Student: The target is bacterial pyridoxine 5'-phosphate synthase: MASRRDRVAEAVARLRDAGIRVATFLDPEASEIDASVAIGVDAVELHTGRFAEAPEGRDRDRELEALRSASARIVSAGIGLHAGHGLNYRNVREVAAIPEMAELNIGHAIVCRAVFVGLEQAVREMRGRIEAAF

The starting binder is a nanobody, numbered sequentially: QVQLQESGGGLVQAGGSLRLSCAVSGSTEGIVITGWYRQAPGKQREFVASINRGGNTNYRDSVKGRFTISRDNAKNTVYLQMNSLKPEDTAVYYCNAVSLTVGLGYRREDYWGQGTQVTVSS

This is the structural model for those sequences.
Amino acid sequence: MASRRDRVAEAVARLRDAGIRVATFLDPEASEIDASVAIGVDAVELHTGRFAEAPEGRDRDRELEALRSASARIVSAGIGLHAGHGLNYRNVREVAAIPEMAELNIGHAIVCRAVFVGLEQAVREMRGRIEAAF
Amino acid sequence: QVQLQESGGGLVQAGGSLRLSCAVSGSTEGIVITGWYRQAPGKQREFVASINRGGNTNYRDSVKGRFTISRDNAKNTVYLQMNSLKPEDTAVYYCNAVSLTVGLGYRREDYWGQGTQVTVSS
């Protein structure tokens, strides 16, 4: 009898055979990443909520290191590296600086800023913050 | 699309100098950093130098003081001036550019040239 993981892996394979890219959205933990590697996804999006909500100091540093460690594991597996959830103008730079970060998903902060400055300016400001990571 | 074309490689005696050029063309508005990497036979590609949009530079420790990266924005060209060359600098040198697309998200793309051979003889 096929396990739940086997059934998910079969579904992922069928989607990919149809030309659909598949990504998982996971906490930055080794067991979660290993499960995604085993089912054969194209990319992993690391959930950045714990980092985004962590108080300044030791707790925030710990969450950032968890993101860095998880990112290295994903890249070593040859899988696309994405991140999102809770990213904003104050915290995006450190996540954008993670080696091989290919995509960031940022919505809420940009829309909220756009209420005050318009969407074009809000995007320009976010671009500036991300550029600072380089 | 961004295209990178390296030039300036060659054979030089130890202690000599070379200047590498990387001509950058195409959709260059998104480029945030340009740099040089090198790869010797049987070894992994390694970082050499970079210059960001603001003009800030970074160097591999083993080349600091000997190599200088610079940019001519009018020509869309990045240079690597290599002085006091040593046999261990022998490698294929690759130009790299990182481009960003930002909207309600962010996407990074890396572009690479085909490489130029630098050979330093003793």

All structures and binding effects here come from computed predictions, not laboratory measurements.

The first trial makes two edits in the binder's CDR3, L to I at position 104 and Y to I at position 106. Binder L104 touches target I110, while Y106 lies against target A102, E103, L104 and I130 and hydrogen-bonds to the backbones of M101 and L104. Should I prioritize this pair?

Tutor: There is no particular reason to; predicted binding is about unchanged. Binder I104 only grazes the target. The new isoleucine at 106 keeps the backbone bond to target L104 and meets M126 and I130, so one set of hydrophobic contacts may substitute for another. Neither edit is kept.

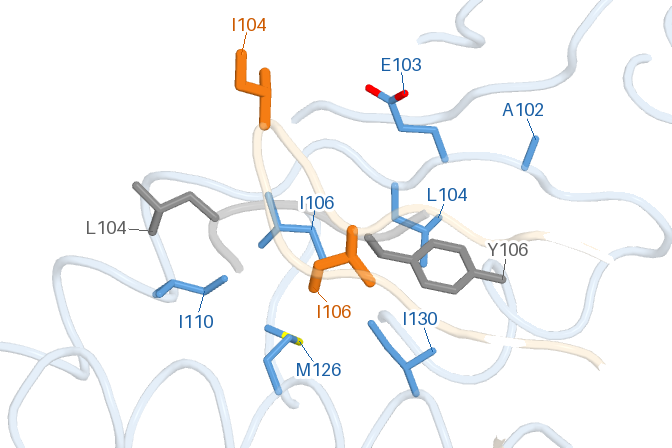
Binder edits L to I at 104 and Y to I at 106 near target L104, M126 and I130, with old side chains gray, new ones orange and target residues blue. Throughout, dashed lines are the polar contacts of just the one model drawn; a bond that most other predictions lack is treated as absent in the text.

Student: Next come V to T at position 98 and G to L at position 105. V98 rests on target F134, and G105 brushes target L104 and I106. Should this variant bind worse than the starting design?

Tutor: No, it is predicted to bind about the same. T98, similar in shape to valine, still rests on F134. Binder L105 reaches target E103 and N105, while Y106 swaps some partners for others, with no apparent net benefit. The starting design stays.

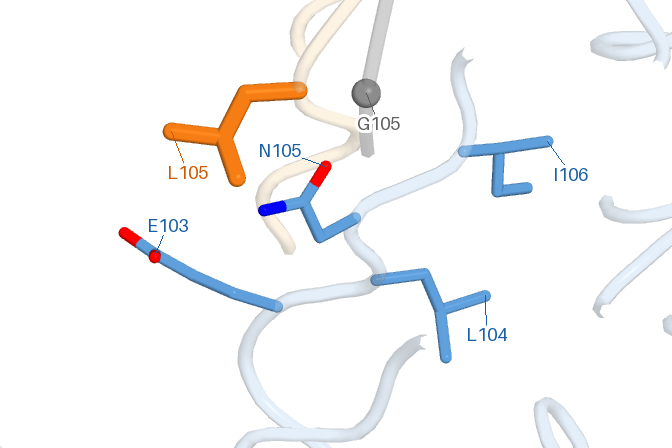
G to L at binder position 105, near target E103, L104, N105 and I106.

Student: Binder G103 lightly touches target I110 and V123. With G to A at position 103, would the binder hold on more firmly?

Tutor: No, less firmly, according to the prediction, so the edit is dropped. The model finds no reliable bound arrangement. Glycine may allow a bend or a close approach that even a methyl group hinders.

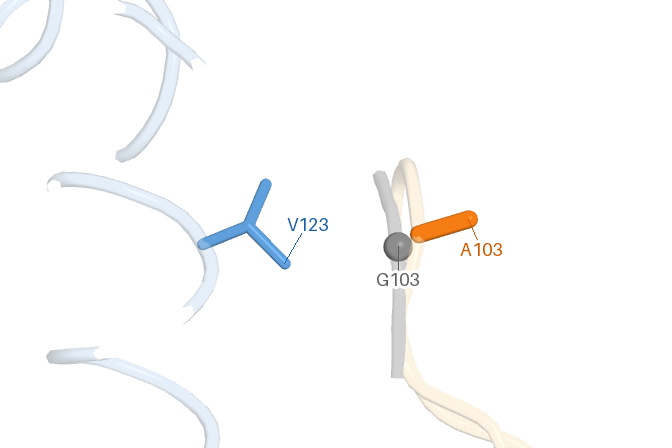
G to A at binder position 103, near target V123.

Student: Should I prioritize V to I at position 102 with G to D at position 105? V102 lies against target R127, and G105 has only glancing contacts.

Tutor: Not particularly; computed binding hardly moves, and neither is kept. I102 preserves the R127 contact, while D105 just skims target N105. Binder D110 also comes near the like-charged target E100. Neither new side chain seems to find a useful extra partner.

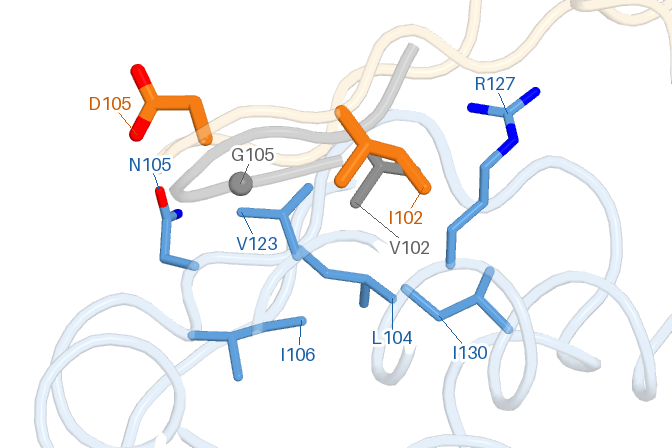
V to I at binder position 102 and G to D at 105, near target N105 and R127.

Student: What about L to V at position 104 alone, where the leucine touches target I110? Should that bind worse?

Tutor: No, it is predicted to bind far better, and becomes the best design so far. V104 itself merely brushes target N105, but binder Y106 gains target I106 and I110, and L100 gains R127. Other contacts disappear, including L100's with F134. The loop may settle differently, though the contacts do not explain so large a gain.

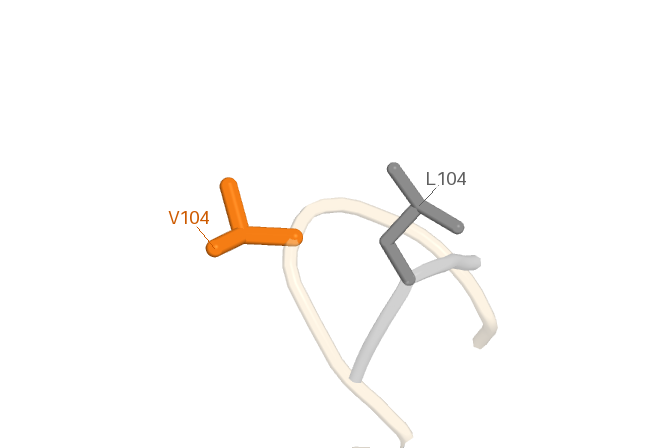
L to V at binder position 104, with the old binder laid onto the new pose and no target residue close enough to draw.

Student: In CDR1, V32 touches target E131 and F134, and I33 touches F134. Would V to L at position 32 with I to V at position 33 give a firmer hold?

Tutor: No, the modelled hold is less firm, and both are discarded. L32 keeps both partners, but V33 has no consistent target contact. The pair may fit less well around F134, though I cannot separate their effects.

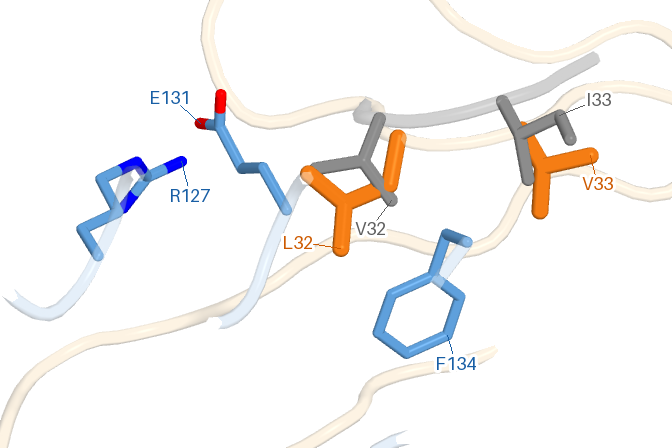
V to L at binder position 32 and I to V at 33, near target R127, E131 and F134.

Student: Binder R108 makes a backbone hydrogen bond with target A102 and leans on A102 and F134. Should I prioritize R to E at position 108?

Tutor: No, deprioritize it; predicted binding falls sharply, with no dependable pose. Glutamate could make the same backbone bond, so the side chain probably matters. It is shorter and brings negative charge toward a stretch containing target E100 and E103.

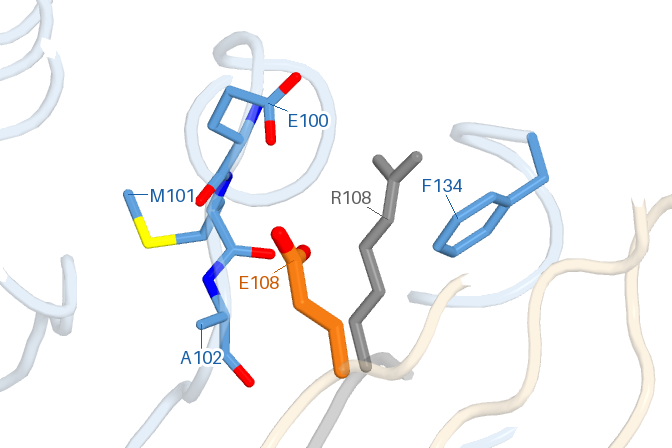
R to E at binder position 108, laid onto the earlier design's pose near target E100, M101, A102 and F134.

Student: Now take V to L at position 104 with G to R at position 105. V104 brushes target N105, and G105 skims target E103 through N105. Should this bind worse than the best design so far?

Tutor: Yes, it is expected to bind worse, so V104 and G105 stay. R105 forms a salt bridge with target E103 and a hydrogen bond to N105, but binder L104 has no stable contact. Undoing the earlier valine edit may cost more than arginine adds here.

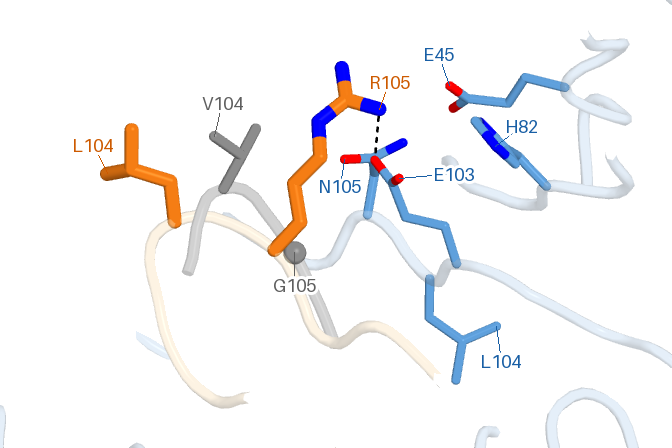
V to L at binder position 104 and G to R at 105, near target E45, E103 and N105.

Student: Would V to N at position 32 with V to L at position 104 hold more firmly? V32 sits against target E131 and F134, and V104 grazes target N105.

Tutor: No, far less firmly in the prediction, and no convincing pose emerges. Both are dropped. Polar asparagine may suit the F134 ring poorly, but leucine at 104 has already scored below valine in this setting, so the blame could be shared.

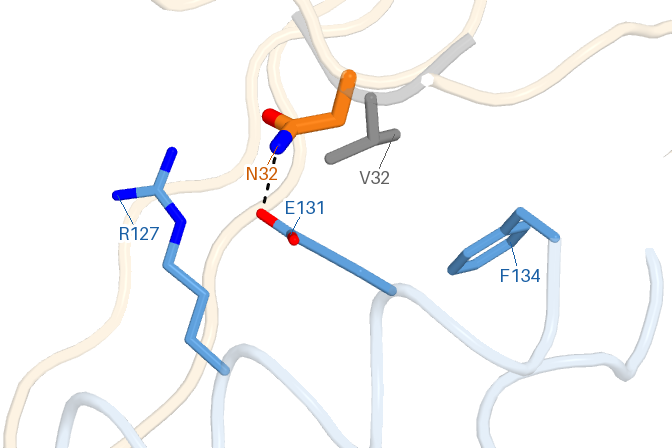
V to N at binder position 32, near target R127, E131 and F134.

Student: Should I prioritize L to Q at position 100 with R to V at position 108? L100 touches target R127 and I130 and hydrogen-bonds to R127 through its backbone; R108 contacts target A102 and F134.

Tutor: No, deprioritize them; computed binding drops steeply and the binder cannot be placed reliably. One edit makes a hydrophobic contact polar, and the other removes a long, positive side chain. Either could be responsible.

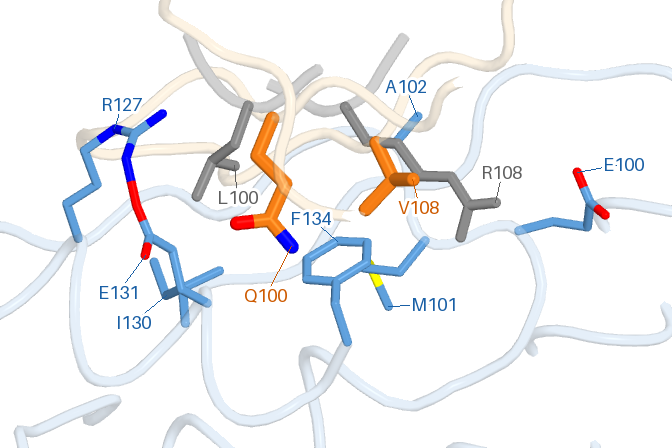
L to Q at binder position 100 and R to V at 108, laid onto the earlier design's pose near target A102, R127, I130 and F134.

Student: Then consider L to I at position 100 with G to R at position 105. L100 still lies on target R127 and I130, and G105 hardly touches the target's strand. Should this bind worse?

Tutor: No, it is predicted to bind better, and both edits carry forward. I100 keeps the backbone bond and touches R127 and F134, while R105 forms a salt bridge with target E103. Binder V104 gains a backbone bond with target G107, although Y106 loses some contacts. Charge pairing and a changed fit plausibly contribute, but neither edit is isolated.

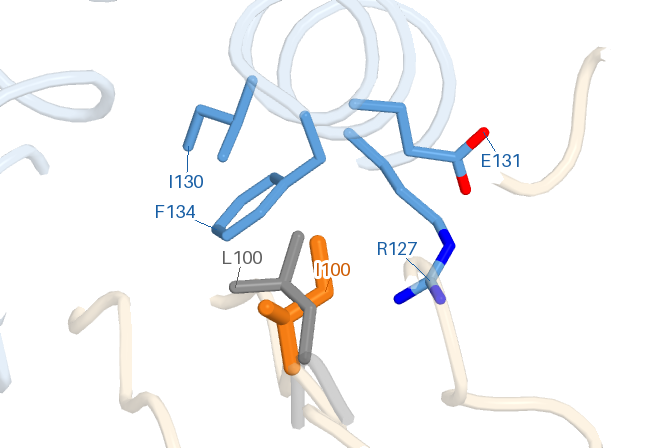
L to I at binder position 100, near target R127, I130, E131 and F134.

Student: Binder I33 touches target F134, and V104 now lies against target G107, with backbone bonds to I106 and G107. Would I to K at position 33 with V to L at position 104 hold more firmly?

Tutor: Yes, the predicted hold is firmer, making this the best design so far. K33 scarcely reaches F134, and L104 keeps the valine's contacts, so the contacts leave the gain unexplained. Leucine is back in a loop that now sits differently, which suggests that the preference at 104 depends on its neighbors.

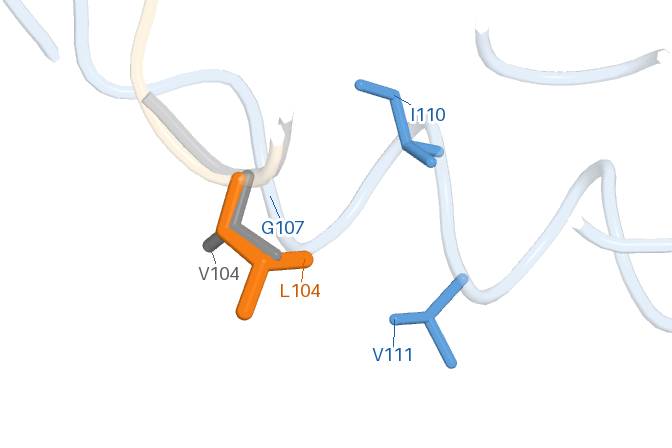
V to L at binder position 104, near target G107, I110 and V111.

Student: Should I prioritize L to H at position 104 with R to D at position 107? L104 bonds to the backbones of target I106 and G107, and binder R107 forms a salt bridge with target E103.

Tutor: No, deprioritize them; predicted binding falls a long way. H104 loses those bonds, D107 puts negative charge beside E103, and binder R105 loses a salt bridge with target E45. Repulsion and a displaced loop probably both hurt.

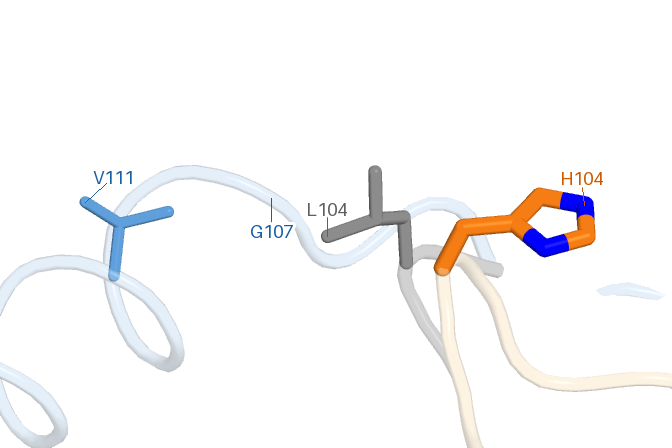
L to H at binder position 104, near target G107 and V111.

Student: With those same starting contacts, should L to A at position 104 plus R to Q at position 107 bind worse than the best design so far?

Tutor: Yes, worse by the prediction, so neither is kept. A104 only brushes target I106 and G107, and Q107 touches E103 without a salt bridge. The loss is smaller than in the previous trial, consistent with a neutral residue avoiding repulsion, although position 104 differs too.

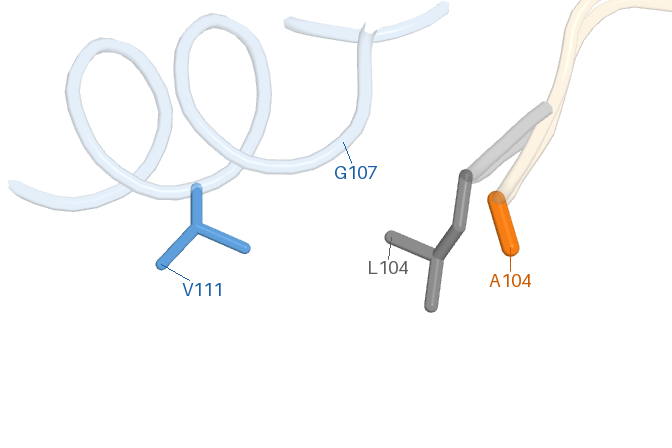
L to A at binder position 104, near target G107 and V111.

Student: Binder I100 lies against target R127 and F134, with its backbone bond to R127. Would I to E at position 100 hold more firmly?

Tutor: No, the computed hold is far weaker, with no trustworthy pose, and isoleucine stays. Despite the nearby positive R127, this spot seems to need a hydrophobic side chain. Glutamate would also approach the negative target E131.

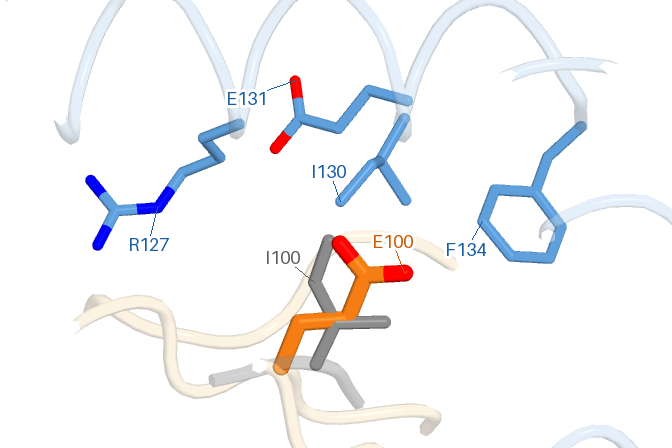
I to E at binder position 100, near target R127, I130, E131 and F134.

Student: Should I prioritize V to Y at position 32 with R to N at position 105? V32 touches target E131 and F134, while R105 forms salt bridges with target E45 and E103 and rests on N105.

Tutor: No, deprioritize them; predicted binding falls heavily, and no reliable complex appears. Tyrosine may crowd the space beside F134, and asparagine cannot form those salt bridges. Their separate costs are unknown.

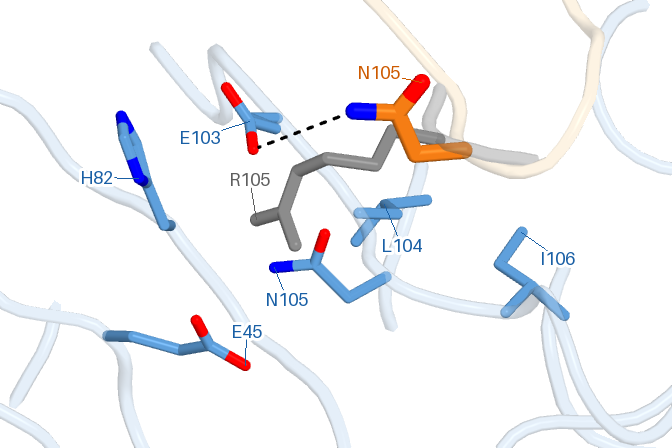
R to N at binder position 105, near target E45, H82, E103 and N105.

Student: Which design comes out best overall, and what does this target want?

Tutor: The best carries I to K at position 33, L to I at position 100 and G to R at position 105, with position 104 back at leucine. It is predicted to bind far better than the start, with a confidently modelled interface: QVQLQESGGGLVQAGGSLRLSCAVSGSTEGIVKTGWYRQAPGKQREFVASINRGGNTNYRDSVKGRFTISRDNAKNTVYLQMNSLKPEDTAVYYCNAVSITVGLRYRREDYWGQGTQVTVSS

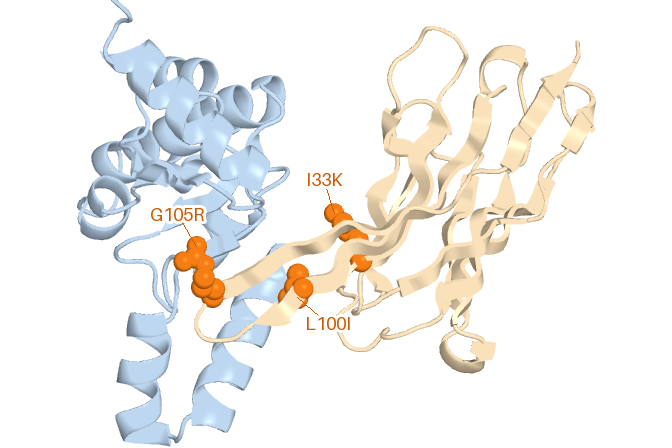
The whole final complex, with the target pale blue, the binder pale orange and side chains that differ from the start as orange spheres.

Tutor: Around target M126, R127, E131 and F134, the predictions favor aliphatic side chains: binder V32, V98, I100 and V102, with threonine apparently tolerated at 98. Binder G30, N52 and R53 add polar contacts there, though no trial tests them.

Along the target's A102 to G107 stretch, they favor backbone hydrogen bonds from binder positions 104, 106 and 108, with Y106 supplying hydrophobic contact. Position 104 does best with valine or leucine, depending on context. Arginines at 105 and 107 complement target E103, with R105 also reaching E45, and R108 is worth keeping.

They disfavor alanine in place of binder G103 and glutamate at 100 or 108. On the weaker evidence of paired edits, they also argue against polar or bulky residues at 32, histidine or alanine at 104, and losing the positive charge at 105 or 107.